# Editing a nanobody against RsiV

The target is the anti-sigma-V factor RsiV from Bacillales.

Target sequence: MKVSFPLPVQTIRFQAEGVRVYAPAVSGLTDSNVQNKINQTIEMQTKTLMNEQGYPKQASNLEMTGSYEIKTNQRAVLSLCLRNYAYIQGHAHGLTIIRSLTANTATGRFYLLHELFKPGSEYVTKISELIRIQIKERELPLLEPFAGIWPDQEFYISDKALVIYFQAYEITPYYVGLPMFPIPVYTLHNLIEEKSPLGAMLAE

Starting nanobody, numbered sequentially along the chain: DVQLVESGGGLVQPGGSLRLSCAASESKYIRYLMAWYRQGPGEQRELVAVIFSGDITDYADSVKGRFTISRDNAKNMVYLLMSNLRPEDTAVYYCNRLFRGPWGQGTQVTVSS

This is the structural model for those sequences.
Amino acid sequence: MKVSFPLPVQTIRFQAEGVRVYAPAVSGLTDSNVQNKINQTIEMQTKTLMNEQGYPKQASNLEMTGSYEIKTNQRAVLSLCLRNYAYIQGHAHGLTIIRSLTANTATGRFYLLHELFKPGSEYVTKISELIRIQIKERELPLLEPFAGIWPDQEFYISDKALVIYFQAYEITPYYVGLPMFPIPVYTLHNLIEEKSPLGAMLAE
Amino acid sequence: DVQLVESGGGLVQPGGSLRLSCAASESKYIRYLMAWYRQGPGEQRELVAVIFSGDITDYADSVKGRFTISRDNAKNMVYLLMSNLRPEDTAVYYCNRLFRGPWGQGTQVTVSS
């Protein structure tokens, strides 16, 4: 029996006074162990992010709103972003953090950026240069000169693009938000590990 | 791989001070944003202080006014100056990129009379 894509997605709600956080859960996989692994990983990452932004330790003066976006749900690739906003009373403003997750839904394996590329490939250098071009073309204000990406820089996959992003204040002023740099997968094709989720996007 | 090495912990009396240090193996790892976290016995790791590009800082309410995060890019170092320490500050302290691994071994801070 063939799995049908996109997988159905249900919304799970974590709620307390001042706290409303939504996270996804998938269904429609034939292997229930893989489905549970995916959903448990998403839940754990959601709760970890909430904890790191003050819930429940700061609950008495905390406002927290969390949401998610499904970026890819095709070709046995699930890529998603968890967006969590927290404001602690008395601060000048809140802080939004994005944590992204990318999995092969046939295996339940989650991937770091380096695992999308062939061992020994110079993907850090290539991606950093493509981002520098975009920074110049978009005239993005930088807090400091761009020094390149981390080997496991935060990313998500959206259709035929690898999207590299940075947190608020990481490379740009707060008003810019979280800058995102879409890179067409075909520009990276020689570097991509074909069996990875990014390799799945190379097909026509 | 990135290595972040924490040091400077120890045993201190309530009201005392310590300065924690975080050494990075490469300078690019501390240029953007860096944070200090702590993990008490049986607790999950929590964010304590963050320093952003341009040396903008923010703190958990429990440490605001007592802790100061700073950075020395020339020495590839991030610091956490802790003053007026309390027993509840007892924890293993870690430096890291905001919400991302890898984690170092941490440095133990124990505040006890």

Every structure and binding outcome here comes from computation rather than measurement.

## 1. F52Y and Y59R

Together, F52Y and Y59R raise predicted affinity over the starting design. In CDR2, Tyr52 rests against target Tyr169 as the phenylalanine did, while position 59 only grazes target His91 before and after. Binder Val2 picks up target Pro151, but the contacts offer little explanation for the gain. This mutant becomes the running best.

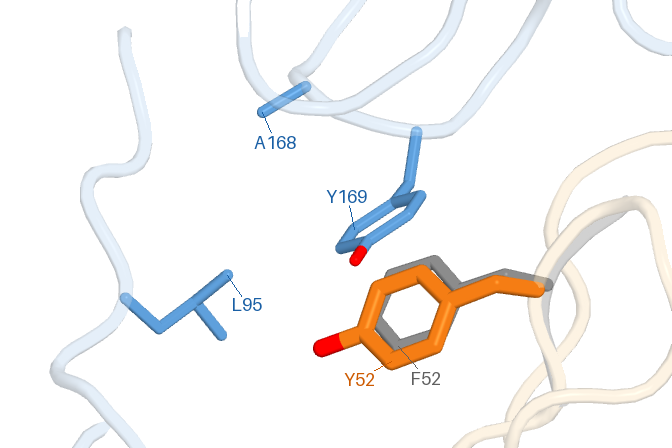
F52Y near target Leu95, Ala168 and Tyr169, with the old side chain gray, the new one orange and target residues blue. Dashes in these pictures mark polar contacts in a single prediction; the discussion ignores those that don't recur across predictions.

## 2. L33M and G101K

With L33M and G101K, predicted binding is greatly reduced relative to the running best. Leu33 in CDR1 lay against target Glu170, while Gly101 in CDR3 had no steady partner. The mutant cannot be placed confidently on the target, so neither edit can be singled out. Both are dropped.

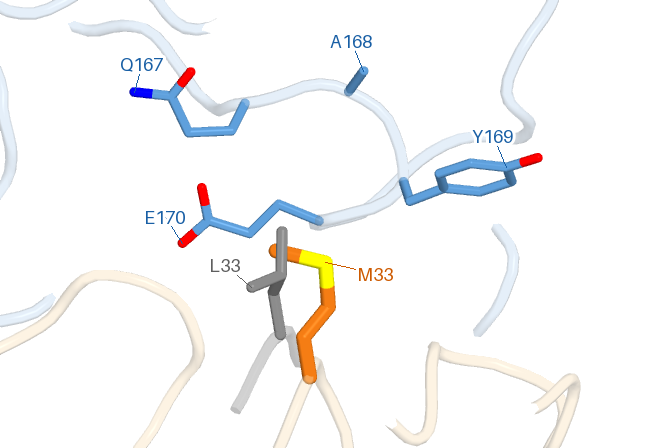
L33M beside target Gln167, Tyr169 and Glu170.

## 3. Y29V and Y32H

The Y29V and Y32H mutant is predicted to bind worse than the running best. In CDR1, Tyr29 covered target Trp150 and Pro151, while Tyr32 hydrogen-bonded to the backbone of target Ala147 and Gly148 and leaned on Glu170 and Ile171. No reliable pose emerges, plausibly because the smaller side chains cannot span these loops. Both tyrosines stay.

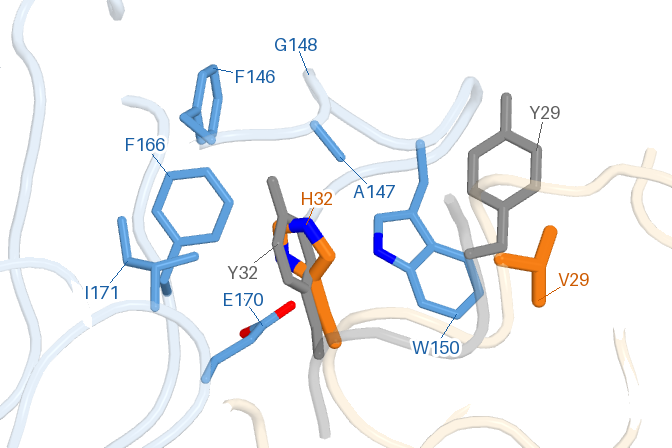
Y29V and Y32H with target Ala147, Gly148, Trp150 and Glu170.

## 4. Y32T and L98D

Predicted binding goes down sharply with Y32T and L98D, and the binder has no convincing placement. Threonine lacks the reach with which binder Tyr32 met the target backbone, and in CDR3 a charge replaces the leucine that touched target Ile97. Either could be costly, and neither is kept.

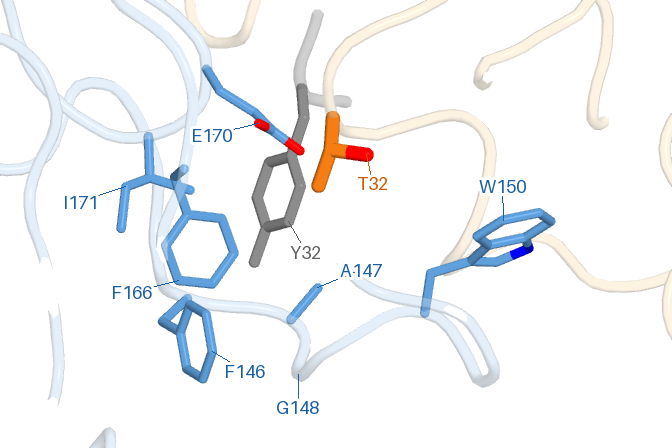
Y32T near target Ala147, Gly148, Glu170 and Ile171.

## 5. R31K and L33R

The R31K and L33R mutant seems, as modelled, to bind less strongly than the running best. CDR1 position 31 has no steady contact either way. Arg33 forms salt bridges with target Glu154 and Glu170, but binder Val2 and Phe99 lose target Pro151 and Gln53, respectively. The new ion pairs may not repay the cost of stripping water from the charges. The edits are discarded.

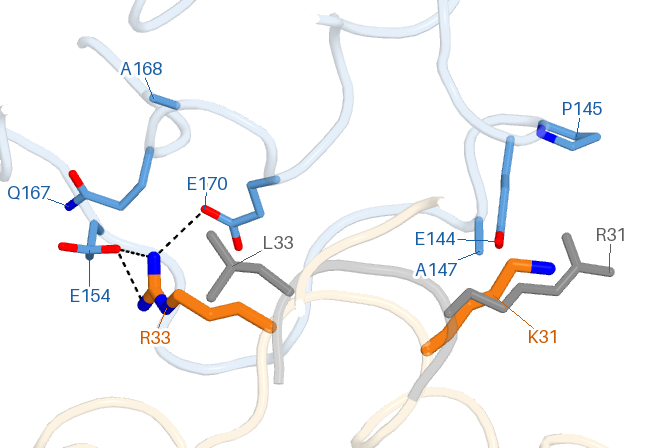
R31K and L33R with target Glu144, Glu154, Gln167 and Glu170.

## 6. Y52M and S53W

For Y52M and S53W, the predicted direction is steeply downward. Binder Tyr52 met target Tyr169, and binder Ser53 sat against target Leu143 while hydrogen-bonding to the Glu170 backbone. Tryptophan may be too bulky for the serine's place, though the mutant gives no trustworthy pose to check. The running best stands.

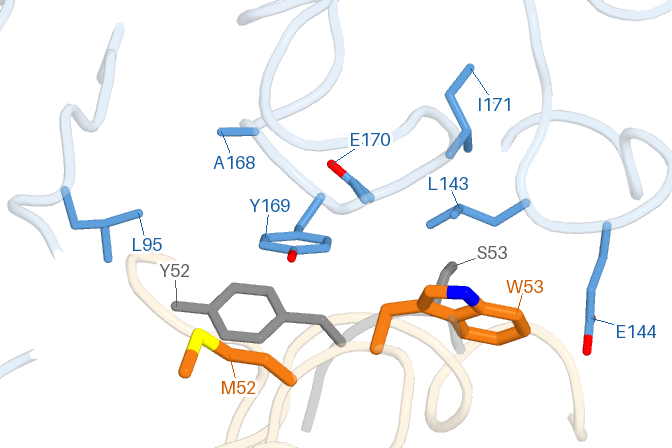
Y52M and S53W near target Leu143, Tyr169 and Glu170.

## 7. L33R and Y52F

Combining L33R with Y52F lowers predicted affinity. Arginine again replaces the leucine beside target Glu170, and the ring facing target Tyr169 loses its hydroxyl. The pose is uncertain, but two losses sharing L33R cast suspicion on the arginine. Neither edit carries forward.

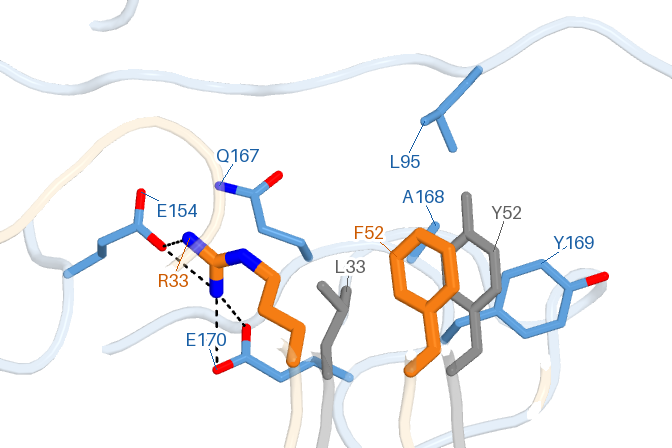
L33R and Y52F with target Glu154, Tyr169 and Glu170.

## 8. K28L and Y29F

With K28L and Y29F, predicted binding improves on the running best. In CDR1, Lys28 only brushed target Ala147, whereas Leu28 packs against both Ala147 and Trp150. Phe29 keeps target Trp150 but gives up Pro151, which binder Glu26 now touches. Better nonpolar cover of the tryptophan is a likely reason, although the edits are not separated. This is the new running best.

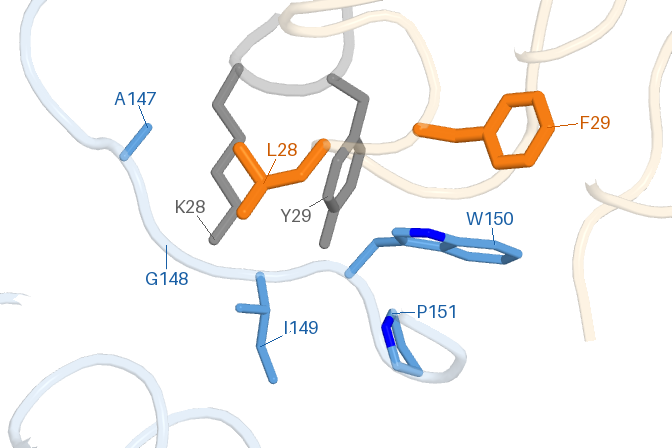
K28L and Y29F beside target Ala147, Trp150 and Pro151.

## 9. F99N and G101S

The F99N and G101S mutant is predicted to bind far better than the running best. In CDR3, Phe99 lay against target Glu52, Gln53 and Ile97. Asn99 instead hydrogen-bonds to the target helix, at the Thr48 backbone and Asn51. Gly101 grazed target Trp150, and Ser101 has no steady contact.

Elsewhere, binder Tyr37 gains a hydrogen bond to target Glu52, the binder Arg45 backbone bonds to target Asn51, and binder Arg97 forms a salt bridge with target Glu154. The smaller polar residue may let this whole face settle against the target. Both edits join the running best.

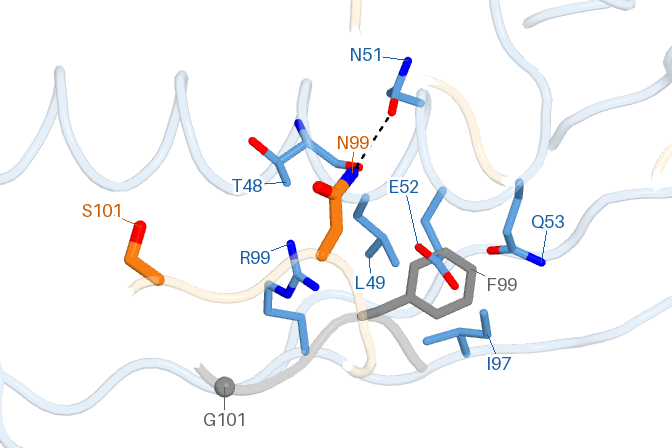
F99N and G101S with target Thr48, Asn51, Glu52 and Ile97.

## 10. S53N and L98Y

Predicted binding falls steeply with S53N and L98Y. Asn53 keeps the serine's bonds to the target backbone but loses the one to target Glu144. In the running best, Leu98 now lies against target Glu154 and Gln167, its backbone bonded to target Arg99. Tyr98 trades all this for target Ile97, and binder Tyr37 and Arg45 lose their bonds to the helix. Both edits are dropped.

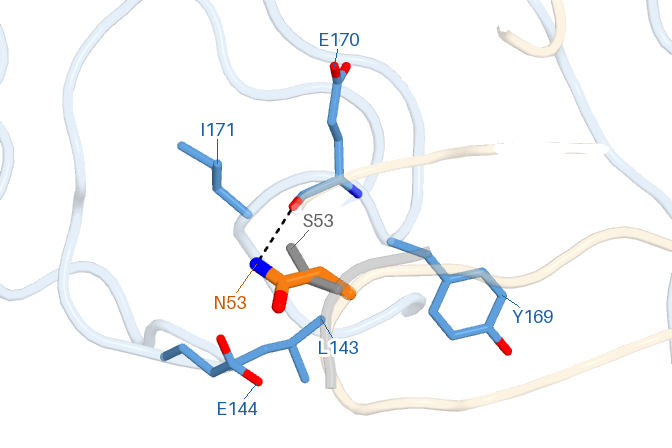
S53N near target Leu143, Glu144, Tyr169 and Glu170.

## 11. L28I and L98G

The L28I and L98G mutant appears, as modelled, to bind much less strongly than the running best. Ile28 holds target Ala147 and Trp150 but misses Gly148, which the leucine now reaches. Gly98 preserves the backbone bond to target Arg99 but has no side chain to lay against Glu154 and Gln167. Lost packing is a plausible cause, and both leucines stay.

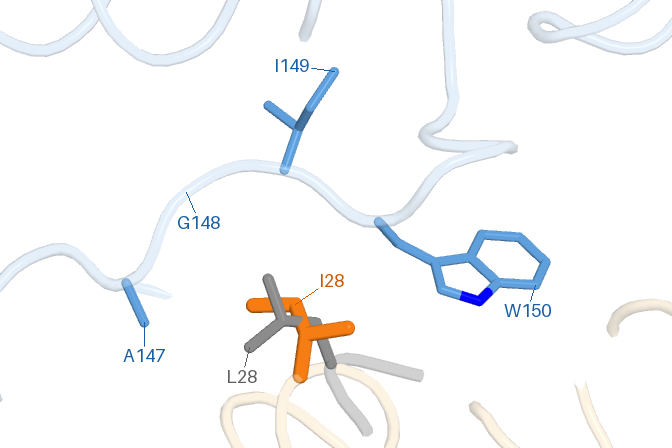
L28I beside target Ala147, Gly148 and Trp150.

## 12. E26F and R31F

For E26F and R31F, computed binding heads sharply downward. In CDR1, Glu26 touched target Pro151, and Arg31 only skimmed target Glu144 and Ala147. These light contacts do not explain so large a loss, and the mutant has no dependable pose. It is set aside.

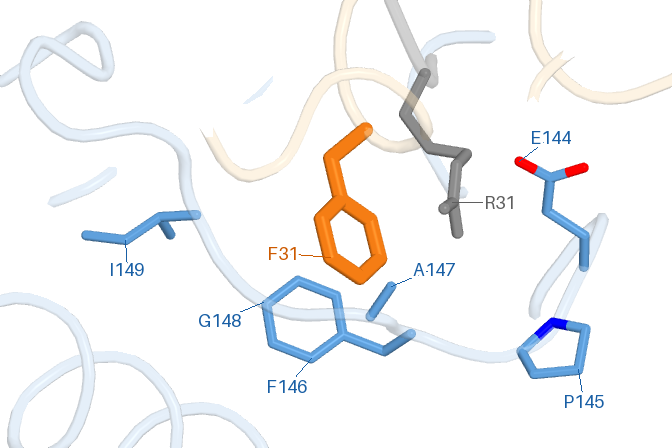
R31F laid onto the earlier design's pose, near target Glu144, Pro145 and Ala147.

## 13. Y52W and L98F

Together, Y52W and L98F greatly lower predicted affinity. Trp52 keeps target Tyr169 and adds Leu95, while Phe98 leaves target Glu154 and Gln167 for Ile97, as tyrosine did. Binder Asn99 loses its hydrogen bonds to the helix, and binder Arg100 approaches the like charge of target Arg99. A ring at binder position 98 may pull CDR3 out of place. Neither edit is kept.

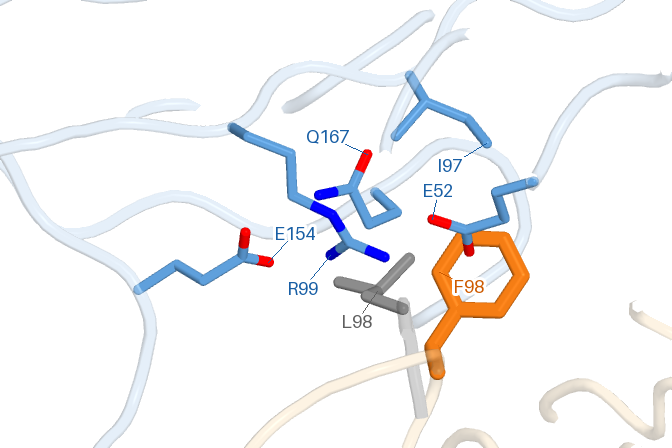
L98F among target Ile97, Arg99, Glu154 and Gln167.

## 14. L28F and G54K

With L28F and G54K, predicted binding is far below the running best. Binder Leu28 fitted against target Ala147, Gly148 and Trp150, while Gly54 in CDR2 just reached target Leu143 and Glu144. Added bulk at either site could interfere, but there is no reliable pose to confirm it. The running best is unchanged.

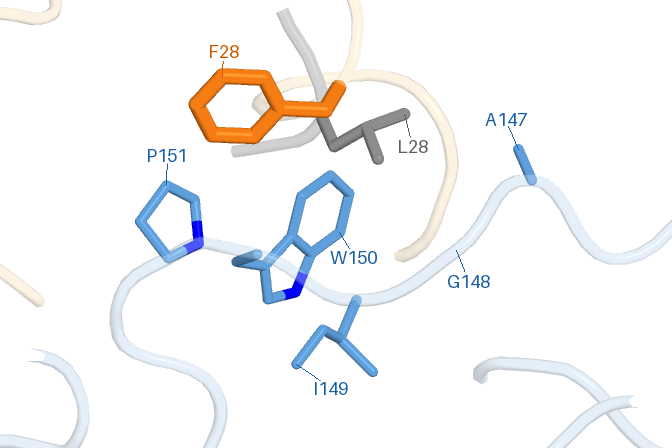
L28F near target Ala147, Gly148 and Trp150.

## 15. F29Y and N99F

The F29Y and N99F mutant is predicted to bind far worse than the running best. Both edits restore starting residues. Tyr29 still meets target Trp150. Phe99 packs broadly and makes backbone hydrogen bonds, yet the asparagine's bonds to target Thr48 and Asn51 vanish, as does the bridge from binder Arg97 to target Glu154. Read with mutant 9, this points to Asn99, though no mutant changes it alone. The reversions are discarded.

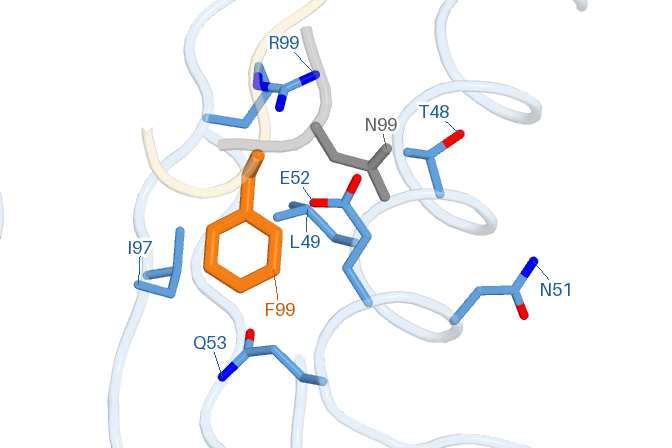
N99F with target Thr48, Asn51, Glu52 and Ile97.

## 16. L28A and G54D

Predicted binding drops heavily with L28A and G54D. Alanine removes most of the side chain that covered target Trp150, and aspartate puts a negative charge near target Glu144. With no confident placement, lost packing and repulsion remain conjectures. Neither edit is kept.

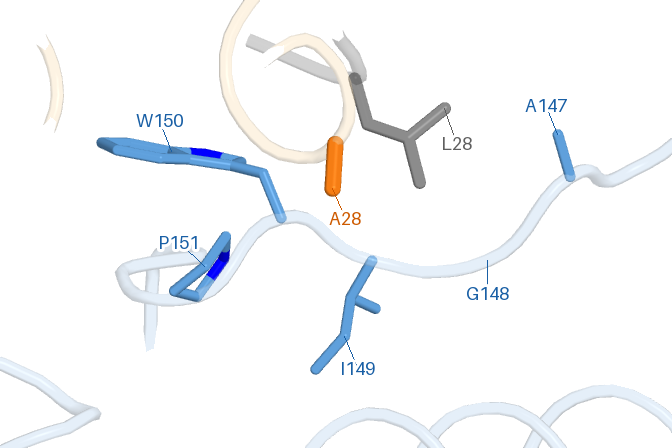
L28A laid onto the earlier design's pose, near target Ala147, Gly148 and Trp150.

## The overall best design

Mutant 9 is the overall best, with a confidently modelled interface and far better predicted binding than the start. It carries K28L, Y29F, F52Y, Y59R, F99N and G101S.

Final sequence: DVQLVESGGGLVQPGGSLRLSCAASESLFIRYLMAWYRQGPGEQRELVAVIYSGDITDRADSVKGRFTISRDNAKNMVYLLMSNLRPEDTAVYYCNRLNRSPWGQGTQVTVSS

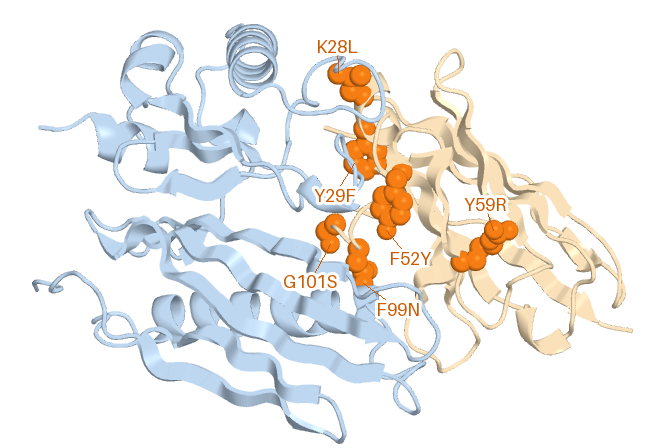
The whole final complex, with the target pale blue, the binder pale orange and side chains that differ from the start as orange spheres.

## What RsiV wants from a binder

Because the edits come in pairs, preferences at single positions are inferences. In CDR1, the predictions favor leucine at 28 and an aromatic ring at 29 against target Trp150, tyrosine at 32 to reach the backbone of target Ala147 and Gly148, and leucine at 33 beside target Glu170. In CDR2, they favor tyrosine at 52 against target Tyr169, followed by a small serine and a glycine.

In CDR3, they favor leucine at 98 and asparagine at 99, whose amide can hydrogen-bond to the target helix. Around these, binder Arg97 pairs with target Glu154 and Glu170. The framework contributes too: Tyr37 and Arg45 bond to the helix, and Glu43 and Glu46 pair with target Lys57.

The predictions disfavor shrinking binder position 32, enlarging 53 or 54, and replacing Leu98 with a ring, an aspartate or a glycine. They also warn against judging an edit by its new contacts alone, since mutants with salt bridges from binder Arg33 or broad packing from binder Phe99 still fall behind.